# Nanobody variants against putative peroxiredoxin Bcp

Target, putative peroxiredoxin Bcp: MLKIGDNAPELTLPNQDDVEISLRDLAGKWIVLYFYPKDNTPGCTTEACDFTATLPQFDTLGAVVLGVSPDSTASHQKFIAKQKLDITLLSDSTTQIAQRYGVWQLKKFCGKEYMGIVRSTFLIDPEGKIAKIWSNVKVKDHASEVKKVLEALV

Starting nanobody (VHH): QVQLVESGGGVVQPGRSLRLSCAASGFTSSINGLGWYRQAPGKQRELVARIRLGSGDINYADSVKGRFTISRDNSKNTMYLQMNSLKPEDTAVYYCAALERTGFNIPYFHWGQGTQVTVSS

Folding the sequences together gives this model.
């Protein structure tokens, strides 16, 4: 279980243009790393749109926003185009990064069990350490809450 | 170094029009979006209109669709926002913005200093 003060687990994942990104490439920036279950679902769409709308404020605070899901880079491209997103989406098709972050968990819905992403957000400081964790995120007001926490820490 | 200078703001009555201009210079090949954002007192800066340079796709905020038109004059490196049928809720400082995306496709904003638009009777 990750906790505040831990080094954020390393990741290298392709973005929507099939360009690999690692956390090391973003050293010196705050990173809002959020995990979501699936492109084009209502909650995930609202979350991505809210982060996009808040990007000017994150930019002023020295932060970048990365969304991570198991969807393909092609799916991310379509999602970005359809919803006019400005955030960067990373494809964790093997779910290995979700597992390292502890957000790939057994879920139950209508009596069925399946493995899936628990909606979560990690705030990572410019030195690569976890500064804040949100688990089981409710989408409403989440991007604004992340921004407020970041404002207190910069 | 990217430089963006807005002009054309002012005080107008509801229902009237204004045209904002943004003179741009210092662009790198990494600039792939140009747009207008606005910020009303006590509110967050929000998208008004944007052009993606590669695709030419244009995105408008729902609150301005059908009333505002973004355009470019590439020969003069100038972007425009034609604002028709202005309403009091359009009152804000309007900022020209350029989005830079390096090889990681992570956006960095370049902002102008802003121009005030006030719509009041």
């Amino acid at each position: 279980m990750l906790k505040i003060g831990d080094n954020a687990p390393e990741l290298t994942l392709p973005n929507q243009d099939d360009v690999e990104i690692s956390l090391r490439d973003l050293a010196g920036k705050w990173i809002v790393l959020y995990f979501y279950p699936k492109d084009n679902t209502p909650g995930c769409t609202t979350e991505a749109c809210d982060f996009t709308a808040t990007l000017p404020q994150f930019d002023t605070l020295g932060a970048v926003v990365l969304g991570v899901s198991p969807d393909s880079t092609a799916s991310h491209q379509k999602f970005i185009a359809k919803q006019k997103l400005d955030i960067t989406l990373l494809s964790d098709s093997t779910t290995q990064i979700a597992q390292r972050y502890g957000v790939w968990q057994l879920k139950k819905f209508c009596g069925k069990e399946y493995m899936g992403i628990v909606r979560s957000t990690f705030l990572i400081d410019p030195e690569g350490k976890i500064a804040k964790i949100w688990s089981n995120v409710k989408v409403k007001d989440h991007a604004s809450e992340v921004k407020k926490v970041l404002e207190a820490l910069v | 170094q990217v430089q963006l200078v807005e002009s054309g703001g002012g005080v107008v009555q509801p229902g009237r029009s204004l045209r904002l201009s943004c003179a741009a210079s210092g662009f790198t090949s990494s600039i792939n979006g140009l747009g207008w954002y606005r910020q009303a007192p006590g509110k967050q800066r929000e998208l008004v209109a944007r052009i993606r340079l590669g695709s030419g796709d244009i995105n408008y905020a729902d609150s301005v669709k059908g009333r505002f038109t973004i355009s470019r004059d590439n020969s003069k490196n100038t972007m425009y926002l034609q604002m028709n049928s202005l309403k009091p809720e359009d009152t804000a400082v309007y900022y020209c913005a350029a989005l830079e995306r390096t090889g990681f496709n992570i956006p960095y904003f370049h902002w102008g200093q802003g121009t005030q638009v006030t719509v009041s009777s």

Residues are numbered sequentially along each chain, with no antibody numbering scheme. Every structure and effect described here was predicted, and none rests on a binding measurement.

## The site

The site combined a helical patch on the target (L55, P56, Q57, D59), a loop carrying K84, L85 and D86, and a largely hydrophobic surface formed by I21, L26, V64, L66 and T88, with N15 and D17 at its edge.

In the starting design, binder Y37 and W111 lay against target P56, while binder Q44 and R45 met target Q57. From CDR2, R50 and R52 formed salt bridges with target D86. CDR3 reached across the hydrophobic surface with F104 and I106, and placed F109 on the helical patch. All edits were in the binder, and each mutant was built on and compared with the working design, the best sequence up to that point.

## The CDR3 tip and the surrounding contacts

N105->E was computed to be strongly unfavorable. The asparagine had hydrogen-bonded to target D17 and, through its backbone, to target T88, whereas the mutant could not be placed reliably on the target. Repulsion between glutamate and D17 may have contributed.

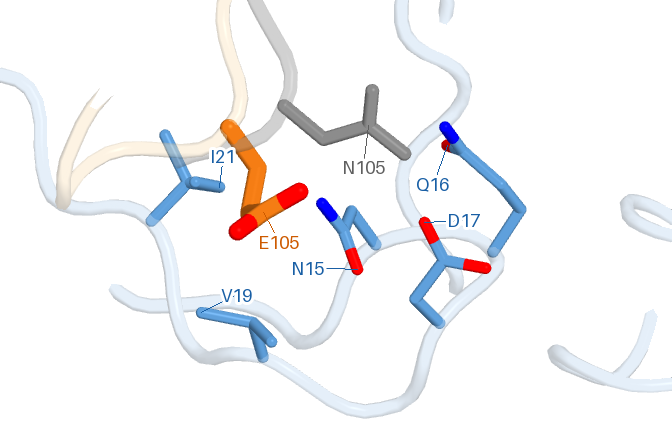
N105->E near target N15, Q16, D17, V19 and I21, with the old side chain gray, the new one orange and target residues blue. Throughout, dashed lines are the polar contacts of just the one model drawn; a bond that most other predictions lack is treated as absent in the text.

F104->L left predicted affinity about the same and was not kept. Phenylalanine had rested against target I21 and D25 and made a backbone hydrogen bond to N15. Leucine retained only the D25 contact, which suggested that the aromatic ring was not essential here.

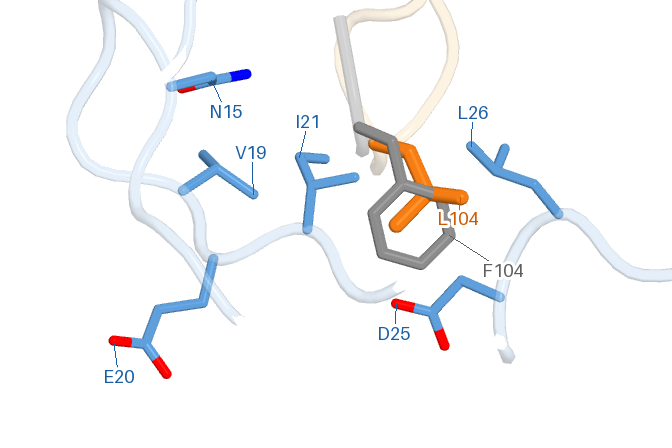
F104->L beside target N15, V19, E20, I21, D25 and L26.

With N105->K, predicted affinity decreased. Lysine might have been expected to pair with target D17 in place of the asparagine's hydrogen bond, yet no dependable binding mode emerged. Since both charges fared poorly, side-chain length may have been part of the problem.

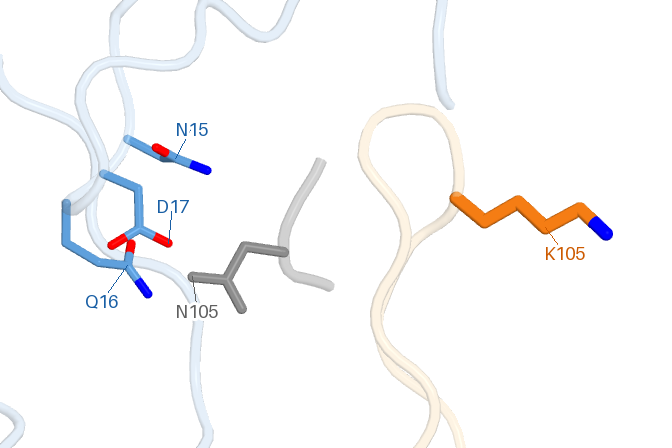
N105->K, laid onto the earlier design's pose, near target N15, Q16 and D17.

R50->S/F109->A caused a large decrease in predicted affinity. The edits removed the side chains that had bridged to target D86 and covered target L55, P56 and D59, and the arrangement of the complex became uncertain. This mutant alone could not separate the two losses.

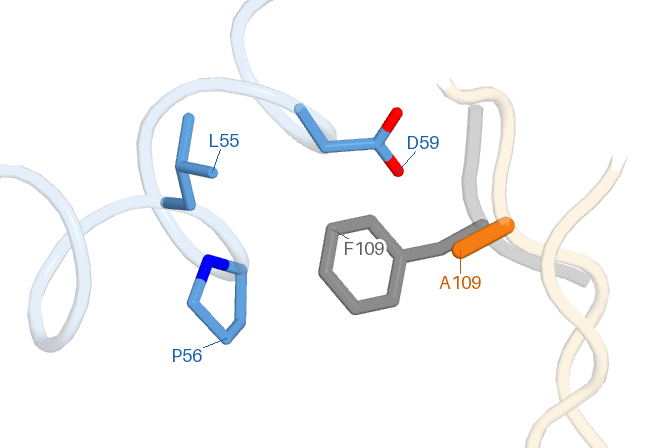
F109->A, overlaid on the earlier design's pose, with target L55, P56 and D59.

N105->G was computed to be strongly favorable, and this mutant became the working design. Glycine gave up the hydrogen bond to target D17 but kept the backbone bond to T88. Elsewhere, binder R50 gained a hydrogen bond to the backbone of target K84 and binder P107 settled against target L55, although binder I106 lost contact with target I21. Glycine takes little room and permits unusual backbone angles, so it plausibly let the loop seat better, a reading consistent with the results for glutamate and lysine.

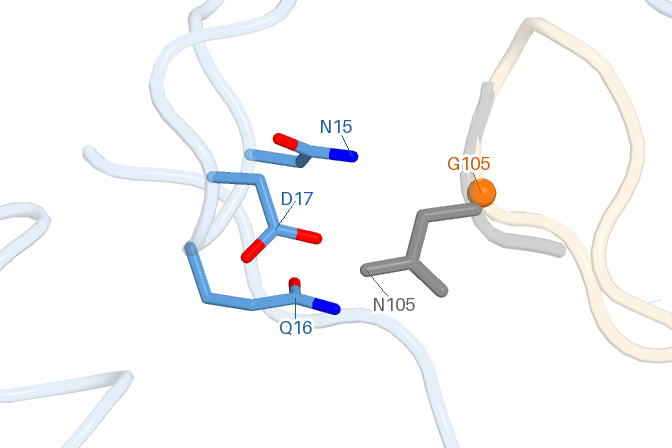
N105->G next to target N15, Q16 and D17.

For I106->W, predicted affinity decreased sharply. Isoleucine had nestled among target L26, V64 and T88, and with tryptophan the binder had no well-defined position. The indole ring was probably too large for that space, even though it was also hydrophobic.

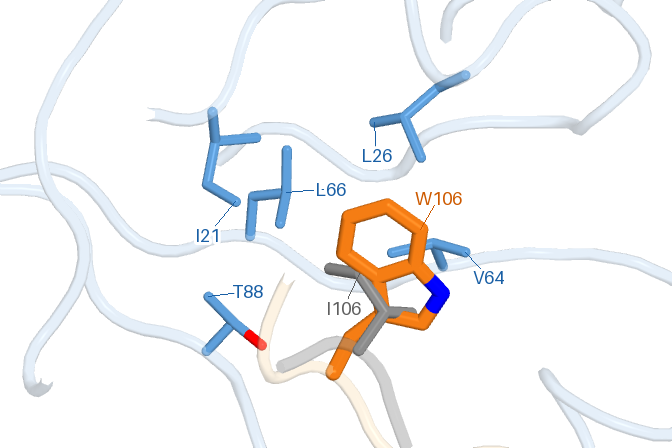
I106->W with target I21, L26, V64, L66 and T88.

## The flanks of CDR3, and CDR1

T102->N increased predicted affinity and was carried forward. Neither residue made a lasting contact with the target, but binder I106 regained its contact with target I21. An indirect effect on loop shape was possible, though the contacts did not establish one.

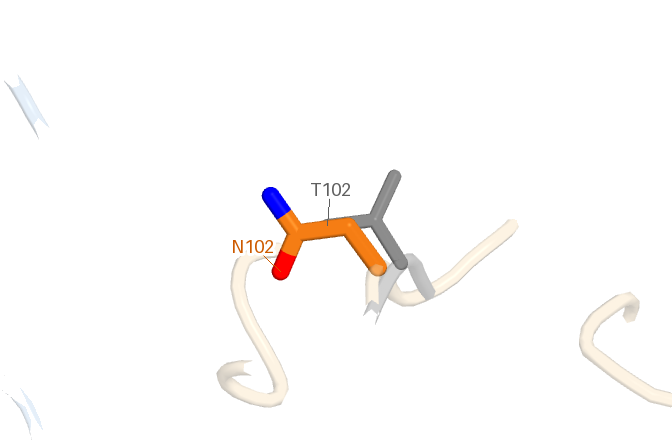
T102->N, with no target residue close enough to be drawn.

F109->A, made on its own, was computed to be highly unfavorable. Alanine's methyl group could hardly replace a ring that had spanned target L55, P56 and D59, and the mutant gave no trustworthy pose. This edit could thus have accounted for the earlier result with R50->S, whose own effect remained unknown.

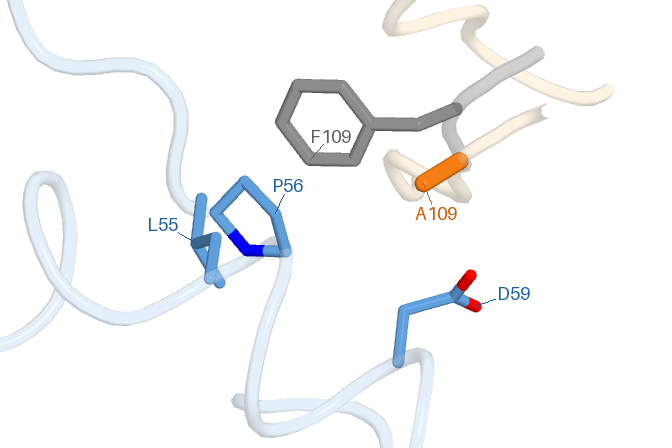
F109->A facing target L55, P56 and D59.

Predicted affinity decreased with R101->Q. In the working design, the arginine lay against target D86 and hydrogen-bonded to its backbone, while glutamine only grazed target Q16 and D17. The shorter, neutral side chain apparently could not maintain the link to the acidic residue.

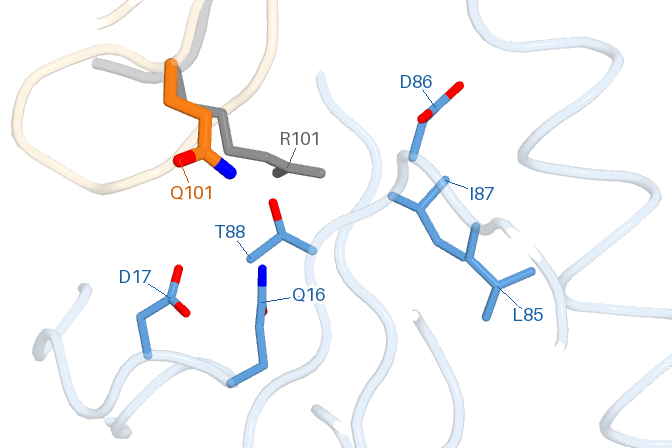
R101->Q among target Q16, D17, L85, D86, I87 and T88.

G33->S/G103->R was computed to be favorable, and both edits entered the working design. Binder position 33, in CDR1, had no persistent target contact before or after, and position 103 merely brushed target V19 in both forms. The contacts did not explain the gain, and neither edit could be credited alone.

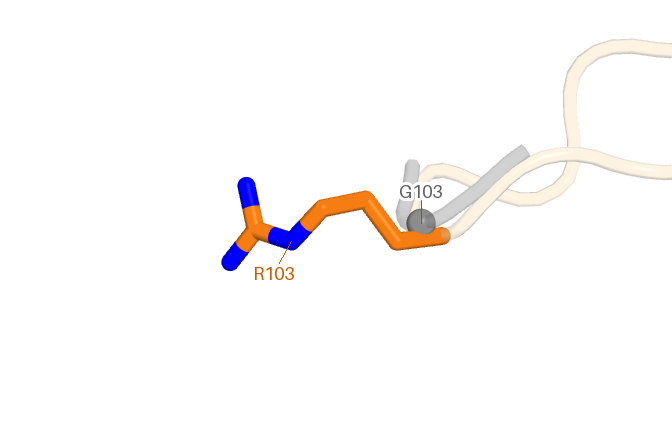
G103->R, with no target residue near enough to appear.

## The target's D86 loop and helical patch

N59->M/L99->N brought a steep decrease in predicted affinity. Methionine lay against target K84, as the asparagine had. Binder L99 had rested on target D86, but N99 no longer engaged the target, and the hydrogen bond from binder Q44 to target K147 also disappeared. The contacts pointed toward position 99, although the edits were not tested separately.

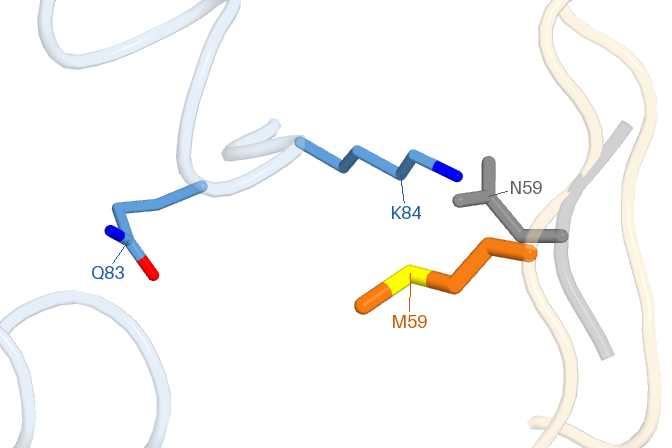
N59->M beside target Q83 and K84.

R52->G/F109->L was computed to be unfavorable. Glycine lost the arginine's salt bridge to target D86 and its hydrogen bonds to the backbone of K84 and L85. Leucine reached only target P56, where phenylalanine had also engaged L55 and D59. A new hydrogen bond from binder R101 to the backbone of target L85, and a contact between binder P107 and target D86, evidently did not make up the difference.

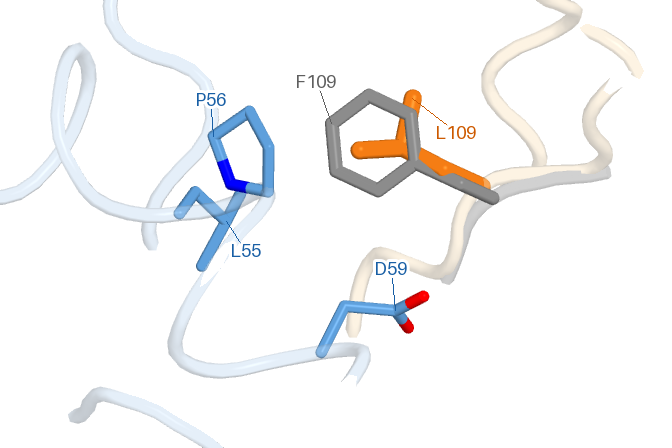
F109->L with target L55, P56 and D59.

F109->T decreased predicted affinity by a wide margin. Phenylalanine had covered target L55, P56 and D59 and made a backbone hydrogen bond to D59, but the threonine mutant had no reliable placement. As with alanine, a small side chain seemed unable to cover the helical patch.

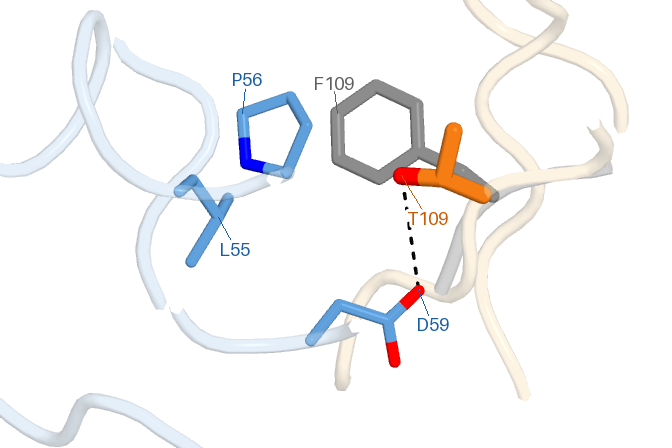
F109->T opposite target L55, P56 and D59.

R52->T/R101->E was computed to be very unfavorable. Threonine kept none of the bonds to target K84, L85 and D86. Glutamate lost the hydrogen bond to the D86 backbone and sat close to target D17, another negative charge, while binder P107 came away from target L55. Lost bonds and repulsion probably both contributed, in unknown shares.

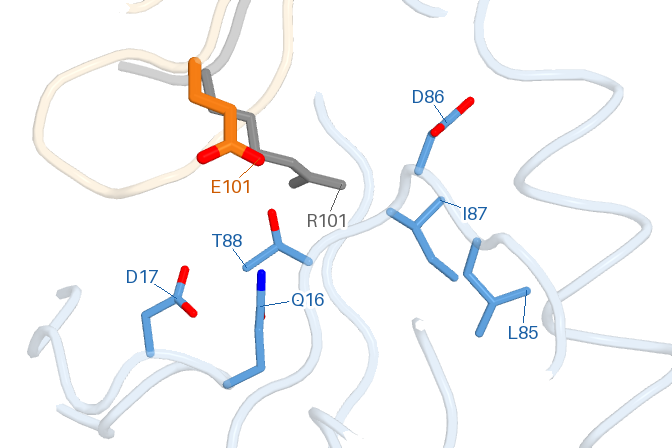
R101->E among target Q16, D17, L85, D86, I87 and T88.

## Around the aromatic residues of CDR3

With F104->D, predicted affinity decreased. Aspartate preserved the backbone hydrogen bond to target N15 and the contact with I21, but lost the one with D25. Because leucine had been tolerated, the likelier cause was a carboxylate near acidic D25 and nonpolar I21, rather than the missing ring.

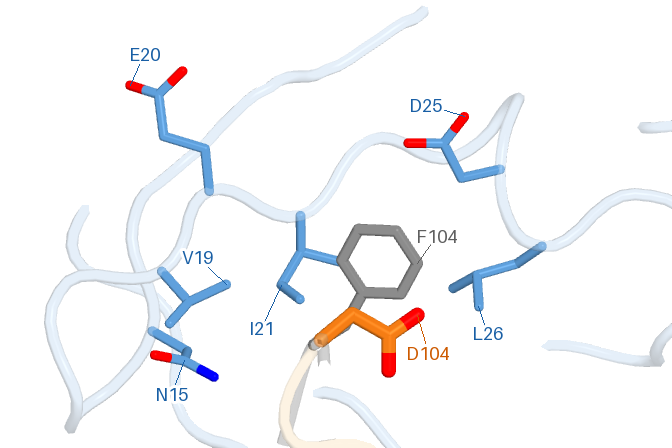
F104->D beside target N15, V19, E20, I21, D25 and L26.

R52->Y/F104->Y was computed to be roughly neutral, and the working design stayed as it was. Y104 reproduced the phenylalanine's contacts. Y52 leaned on target K84, giving up the arginine's salt bridge and hydrogen bonds, and binder F109 lost its backbone bond to target D59. Binder R101 gained hydrogen bonds to the backbone of target L85 and I87, which may have offset those losses.

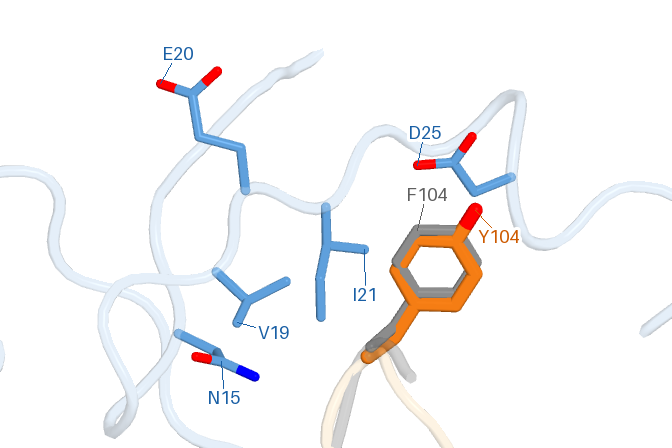
F104->Y near target N15, V19, E20, I21 and D25.

R103->M/F109->M decreased predicted affinity. Binder position 103 still only skimmed target V19. M109 kept the contact and backbone hydrogen bond with target D59 but no longer covered L55 or P56. A flexible chain appeared to suit this patch less well than a flat ring, although the loss of charge at 103 could also have mattered.

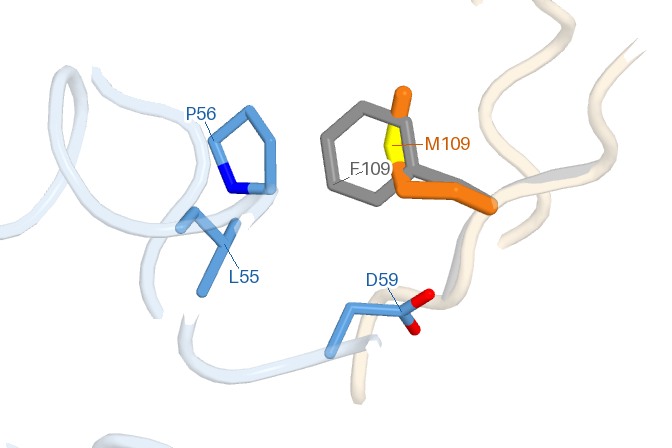
F109->M facing target L55, P56 and D59.

## The whole interface

The best design overall carried G33->S/T102->N/G103->R/N105->G. Its predicted affinity was far higher than that of the starting design, and its interface was modelled with confidence.

Final sequence: QVQLVESGGGVVQPGRSLRLSCAASGFTSSINSLGWYRQAPGKQRELVARIRLGSGDINYADSVKGRFTISRDNSKNTMYLQMNSLKPEDTAVYYCAALERNRFGIPYFHWGQGTQVTVSS

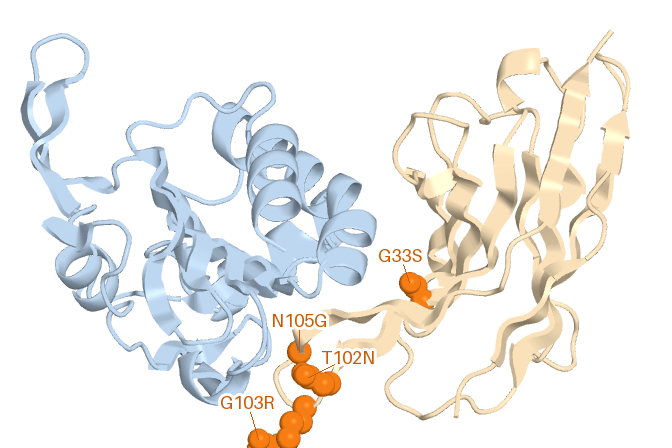
The final complex, with the target pale blue, the binder pale orange and the side chains that differ from the start as orange spheres.

The predictions favored a binder with two well-fitted hydrophobic anchors in CDR3. F109 covered target L55, P56 and D59, supported by binder Y37, W111 and P107, and every mutant that replaced it fared worse. I106 sat among target L26, V64 and T88, where isoleucine was much preferred to bulky tryptophan. Beside it, glycine was the best residue tried at 105, keeping the backbone bond to target T88 without a side chain to accommodate. Binder position 104 accepted phenylalanine, leucine or, in a paired mutant, tyrosine.

Around target K84 to D86, the predictions favored long, positively charged hydrogen-bond donors, as supplied by binder R50, R52 and R101, with nonpolar L99 alongside. Only R101 was tested alone, and tyrosine at 52 was tolerated together with Y104. Binder N102 and the S33/R103 pair were also favored despite little or no direct contact.

The changes to avoid, by these predictions, were small side chains at binder position 109, great bulk at 106, long charged residues at 105, and acidic residues at 101, 104 or 105, where CDR3 passed the target's own D17, D25 and D86.